# Designing a minibinder against a TACK group protein

The target was a 2,4-diaminopentanoate dehydrogenase C-terminal domain-containing protein from the TACK group.

Target sequence: MDHIEVTRMMNSAKRRIPFQKKIGTGLTKEEFMEKMKNKIITGHVGLYESISMIAAALGWKLDRIEEFDPEPVIADRDLETPYTKVPKGHVAGLKSIAKGYMNKKEVIVLNFVAYAHVPEEYDEIIIKGEPNIHEKIIGGVHGDIGTVAMVVNAIPKVLNAEPGLLTMKDIALPSAAVEDMRIYVA

Starting binder sequence: GPPYPEDMTAEELLNKLTEMIKNGSSVIEIIFYWFIFIDVLEDMDEEEARKFLKEFREFLKEINQ

Predicted structure:
Amino acid sequence: MDHIEVTRMMNSAKRRIPFQKKIGTGLTKEEFMEKMKNKIITGHVGLYESISMIAAALGWKLDRIEEFDPEPVIADRDLETPYTKVPKGHVAGLKSIAKGYMNKKEVIVLNFVAYAHVPEEYDEIIIKGEPNIHEKIIGGVHGDIGTVAMVVNAIPKVLNAEPGLLTMKDIALPSAAVEDMRIYVA
Amino acid sequence: GPPYPEDMTAEELLNKLTEMIKNGSSVIEIIFYWFIFIDVLEDMDEEEARKFLKEFREFLKEINQ
């Protein structure tokens, strides 16, 4: 395994008001930048812990963990959430990025993105190595796609599968659980 | 059987993650439980969430020493 990239894409309009406030939903870009400079908006929680956790799970000794300032996601049209209106040009949410390095080479990337009305919600894991694995959960793990335990129990079957697209039906799970998980092995 | 990951408290999820890391569970399995854990932390009071993250960070420091 040479590299792992993890992405969370979340529709913040479905989240409670405190979450929408933490990510700057409804602010002007200027207000967002000011709150970021004053460390009121710091991005998604747990990025350092996530990278450290992944390294621990893989037995990797990282040289450095780098967390980036959150980037505002600017609304390209007038939006509305149950909490607030988001005029075009205002902040819909933010993107948080963190990276882990081993032997001065990037080996871990986290992309945590939350903004109002994302086009598609998902959780995604991309592994480069032997094999290459691309796992994507449509709607994310918090959707109505069945239990996460059933999804996780399929991982050993994926690692032994031939290259190609796998769905939950291809893994022969006993449940009528959804086909909202896509796994690419190359 | 045990509760589904979606029904677990922050404490239960932290304990599960700690156990999985110690027992050498796959990184993909660990990341799935972590996604749920982060969801729970993001919906709670910030001071309370910070306590769980601090506890997890101390565990990770010992493992990564």

All structures, and every shift in binding, were computed predictions that no measurement confirmed.

Step 1. The binder replacement V27I ranked about level with the starting design, which remained the parent, the design to build on. In helix 2, valine had touched target I4, I54, A57 and L58. Isoleucine kept only I54 and L58, so its extra carbon brought no evident advantage.

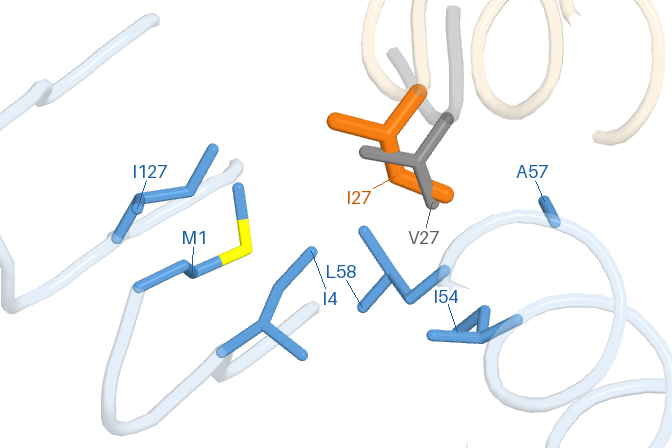
V27I near target I4, I54, A57 and L58, with the old side chain gray, the new one orange and target residues blue. Here and below, any dashes link polar atoms that lie close in one sampled model; the description keeps to bonds found in a majority of the models.

Step 2. With Y4P, E6Q, F32V and N64Q, predicted affinity rose, and this design became the parent. In helix 2, F32 had spread across target E135, I137, V141, V151, V152 and I155, whereas valine sat against V148 and V151. Binder P4 gained contact with target I145, while positions 6 and 64 lost hydrogen bonds. A smaller residue at 32 may let the helix settle closer, but no replacement was tested alone.

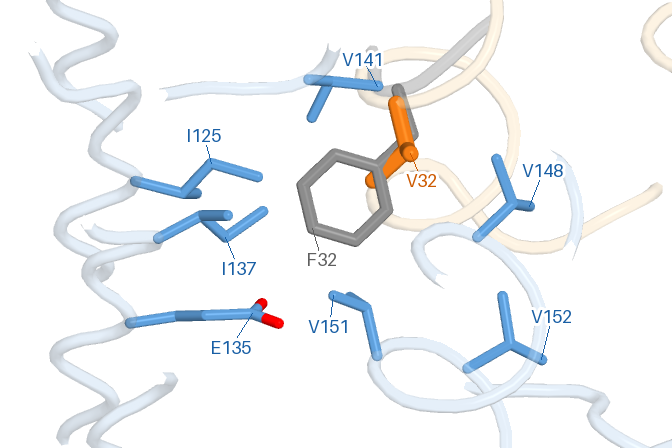
F32V among target E135, I137, V141, V148, V151 and V152.

Step 3. Q6M, D45E, R57I and L60F together ranked below the parent. In helix 3, I57 still lay against target Y48 and E49 but lacked arginine's salt bridge, and F60 exchanged target E49 for A56. Binder loop positions 6 and 45 had little or no contact either way. The cause could not be singled out.

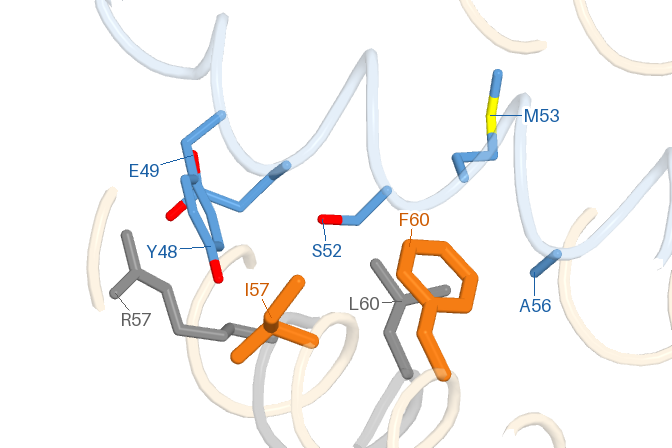
L60F and R57I beside target Y48, E49, S52, M53 and A56.

Step 4. The design carrying E29Y, D43H, R57V and I63A was predicted to bind worse. Y29 reached beyond target V152 to I155 and P156, but binder positions 43 and 57 lost their salt bridges to target R15 and E49, respectively. Removing the negative charge beside R15 may have contributed.

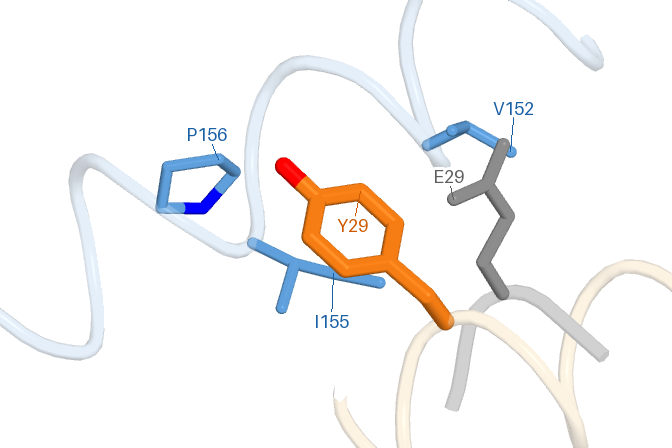
E29Y next to target V152, I155 and P156.

Step 5. W34D alone ranked higher and was carried forward as the new parent. The helix 2 tryptophan had contacted target V6, S50, M53 and F112. Aspartate preserved the hydrogen bond to S50 and the contact with M53, suggesting that a small polar group served this spot and the bulky ring fitted less comfortably.

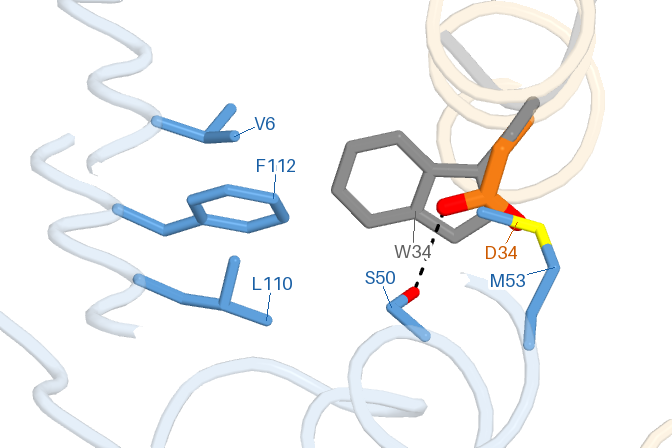
W34D with target V6, S50, M53 and F112.

Step 6. Predicted affinity fell sharply with P4F, V27K, V32F and F35I. K27 kept only target L58 from valine's nonpolar cluster, a setting that generally disfavors charge. I35 lost target V6 and R8, including the hydrogen bond from its own backbone to R8, while F32 brought a ring back beside target E135. Any of these could have hurt.

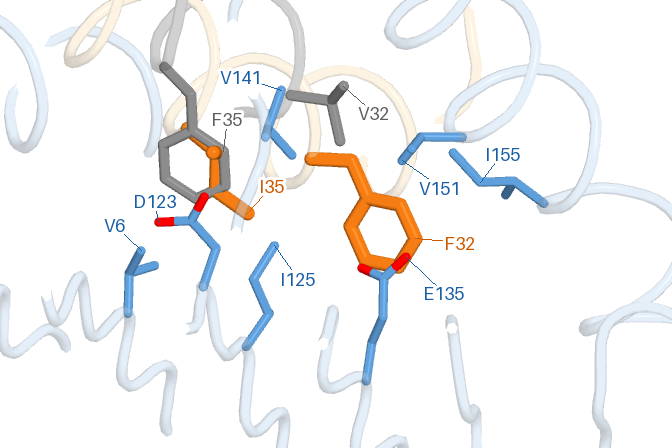
F35I and V32F near target V6, D123, I125, E135, V141 and V151.

Step 7. L17W, I28L, E29A and D43E gave a design expected to be a much weaker binder. L28 retained isoleucine's partners and added target I125, and W17 leaned on target M53. However, A29 only grazed target V152 and I155, and E43 lost the salt bridge to target R15. Since glutamate kept the charge, side-chain length may matter at 43.

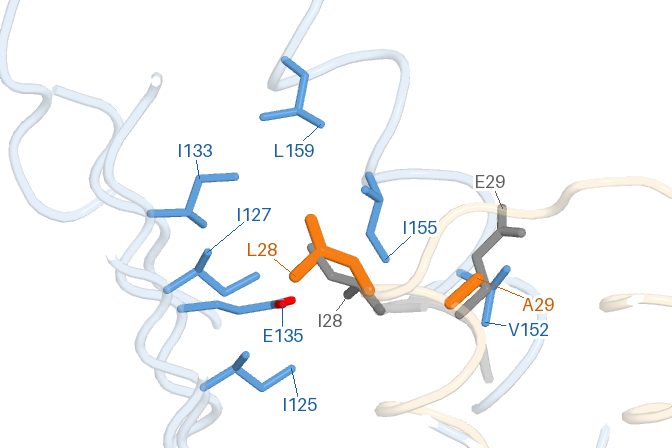
I28L and E29A facing target I125, I127, I133, V152 and I155.

Step 8. The combination of Q6A, D7N, V32S and L53E ranked far lower. Serine at 32 made only glancing contacts where valine had rested against target V141, V151 and V152. E53 put a negative charge close to target E49. Lost nonpolar contact and charge repulsion plausibly outweighed the new hydrogen bonds made by binder N7 and E53.

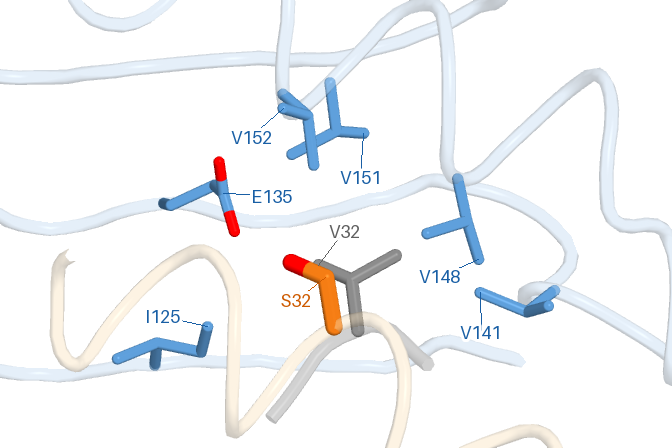
V32S amid target V141, V148, V151 and V152.

Step 9. R57Y left predicted affinity essentially unchanged, and the parent was retained. Tyrosine stayed against target Y48 but gave up E49, salt bridge included. That bridge therefore appeared dispensable, and its loss alone was unlikely to explain steps 3 and 4.

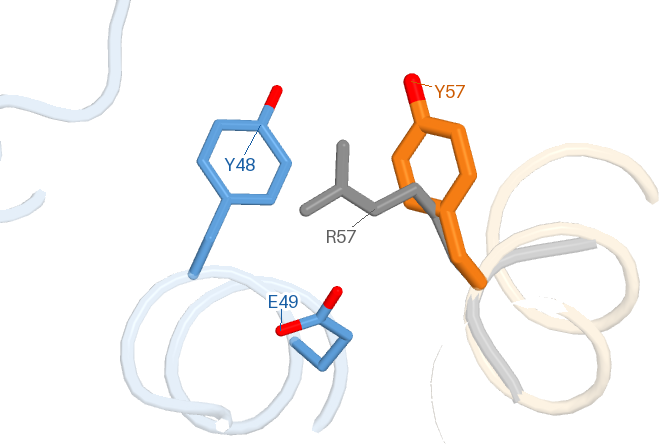
R57Y beside target Y48 and E49.

Step 10. Q6M, D7E, F35M and E42D ranked about even with the parent and were not kept. M35 preserved phenylalanine's contacts with target R8, D123, I125 and V141, losing only V6, so a long, flexible side chain seemed able to stand in for the ring. D42 formed a salt bridge with target K22 and a hydrogen bond with H44, which could have masked a cost elsewhere.

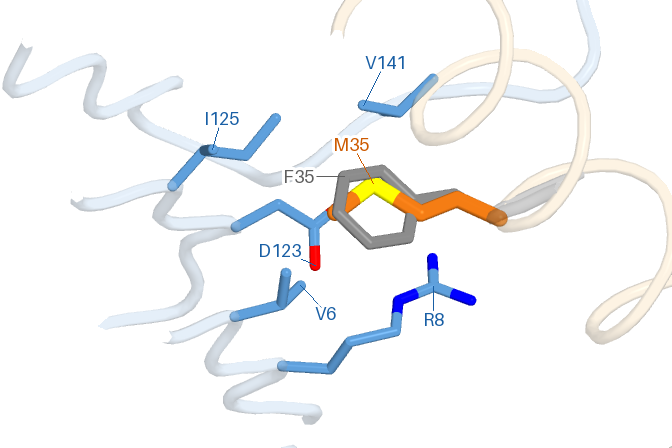
F35M among target V6, R8, D123, I125 and V141.

Step 11. D45P made no appreciable difference to the ranking and was set aside. Neither residue at this binder loop position held steady contact with the target, which probably explains the tolerance.

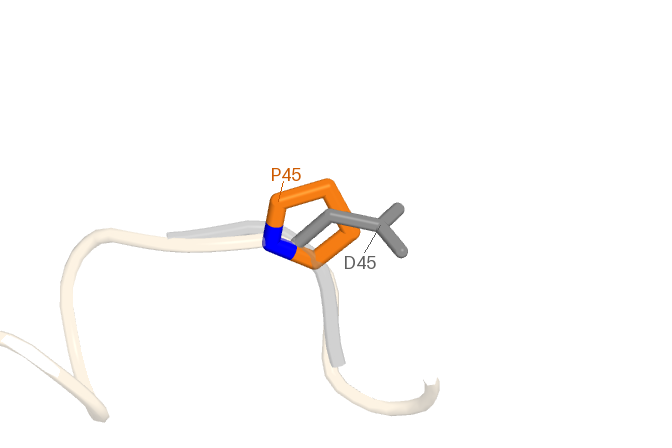
D45P, with no target residue close enough to draw.

Step 12. On its own, E42D was predicted to bind about as well as the parent, which stayed in place. The shorter acid kept target F19 and traded contacts with V45 and K22 for a hydrogen bond to H44, apparently an even exchange.

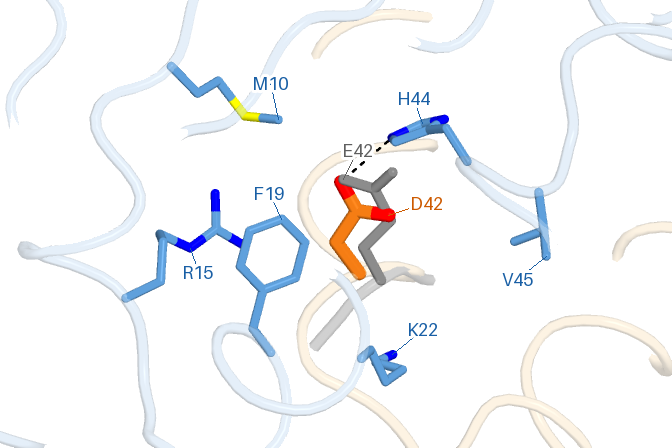
E42D near target F19, K22, H44 and V45.

Step 13. With L17K, I31A, D43S and F56H, the design ranked far worse. Alanine at 31 touched target I125 but no longer reached V6 or I54, probably leaving a gap in the nonpolar interface. S43 lost its hold on target R15 and R16, and H56 lost phenylalanine's contacts with target E49 and M53. These losses could not be weighed separately.

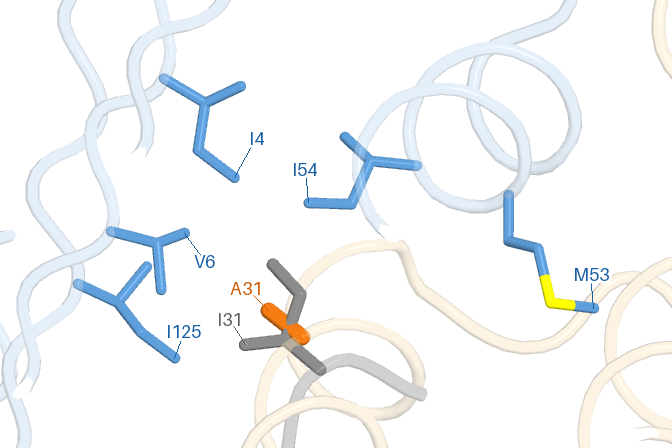
I31A facing target V6, I54 and I125.

Step 14. D43S by itself lowered predicted affinity. The residue's backbone still hydrogen-bonded to target R16, but neutral serine could not form the salt bridge with R15. Histidine and glutamate had also lost that bridge, supporting its importance. The larger drop in step 13 suggested additional harm from the other replacements there.

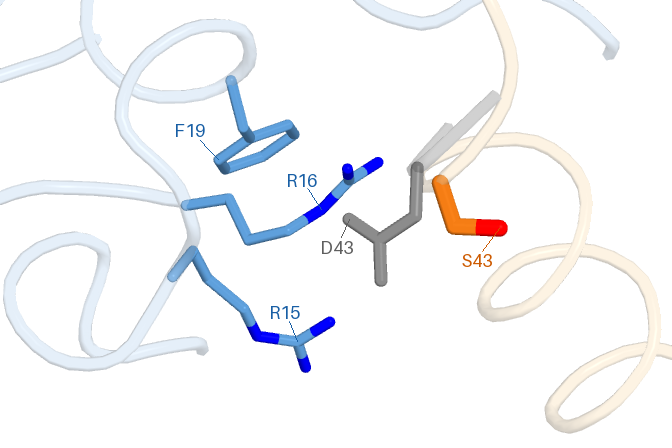
D43S beside target R15, R16 and F19.

Step 15. I30L, F35V, L53F and R57S were together predicted to bind much worse. L30 kept target M53, but V35 held only target R8, losing V6, D123, I125 and V141. In helix 3, F53 lost target E49, and S57 lost target Y48 and the salt bridge. As in step 6, a short, branched residue at 35 may have underfilled its site.

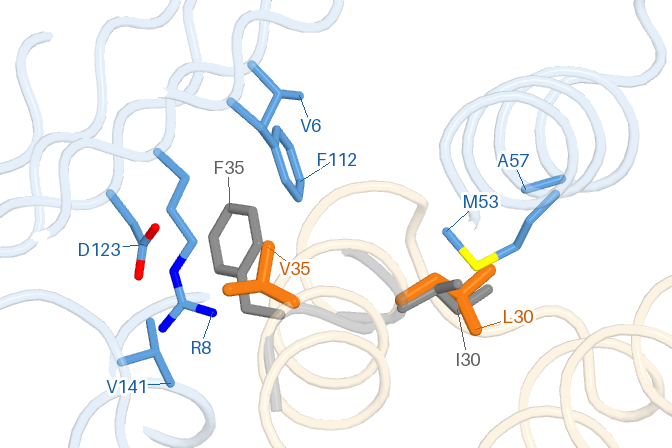
F35V and I30L with target V6, R8, M53, D123 and V141.

Step 16. I28M ranked much the same as the parent and was not adopted. Methionine kept target I155 and swapped I127 and I133 for I125 and E135, suggesting that this patch accepts more than one nonpolar shape.

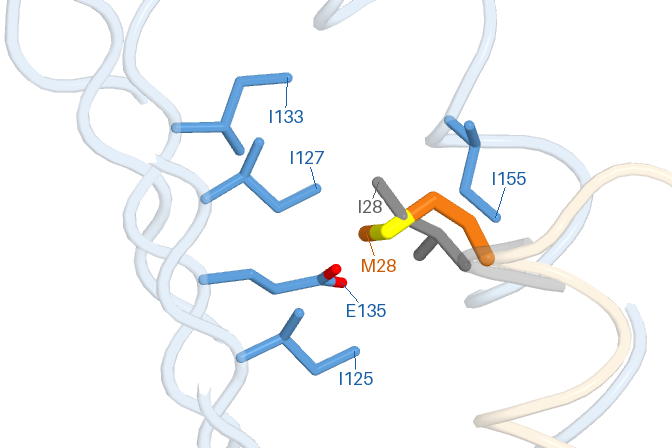
I28M among target I125, I127, I133, E135 and I155.

The best design overall came from step 5. It carried Y4P, E6Q, F32V, W34D and N64Q, ranked better than the start and had a confidently predicted interface.

Final binder sequence: GPPPPQDMTAEELLNKLTEMIKNGSSVIEIIVYDFIFIDVLEDMDEEEARKFLKEFREFLKEIQQ

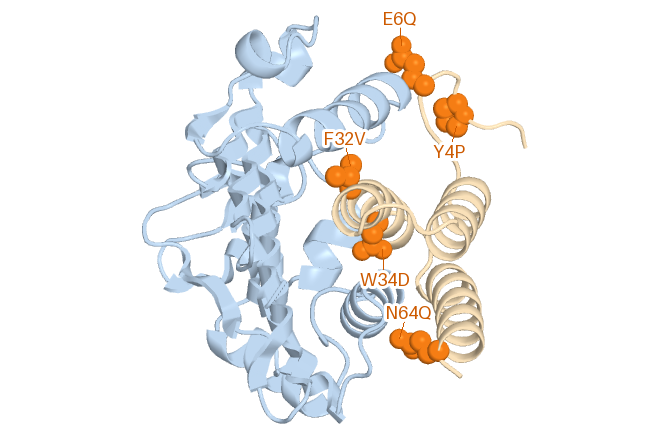
The final complex, with the target pale blue, the binder pale orange and side chains that differ from the start as orange spheres.

Against this target, the predictions favored a binder whose helix 2 presented a nonpolar face: valine or isoleucine at 27 for target I54 and L58, isoleucine or methionine at 28 near target I155, isoleucine at 31 for target V6 and I54, compact valine at 32 for target V151, and phenylalanine or methionine at 35 to span target R8, I125 and V141. The preferences at 31, 32 and 35 rested on combined replacements and were less certain.

Among polar contacts, single replacements supported aspartate at 34 for target S50 and at 43 for target R15. Binder D39 paired with target R8 and R15 but was never varied. Helix 3 covered target Y48, E49 and M53, with arginine or tyrosine acceptable at binder position 57, while 42 and 45 also tolerated change. The predictions disfavored tryptophan at 34 and serine at 43 and, within combined replacements, charge at 27, alanine at 31, serine or phenylalanine at 32, short branched residues at 35, and an acid at 53 beside target E49.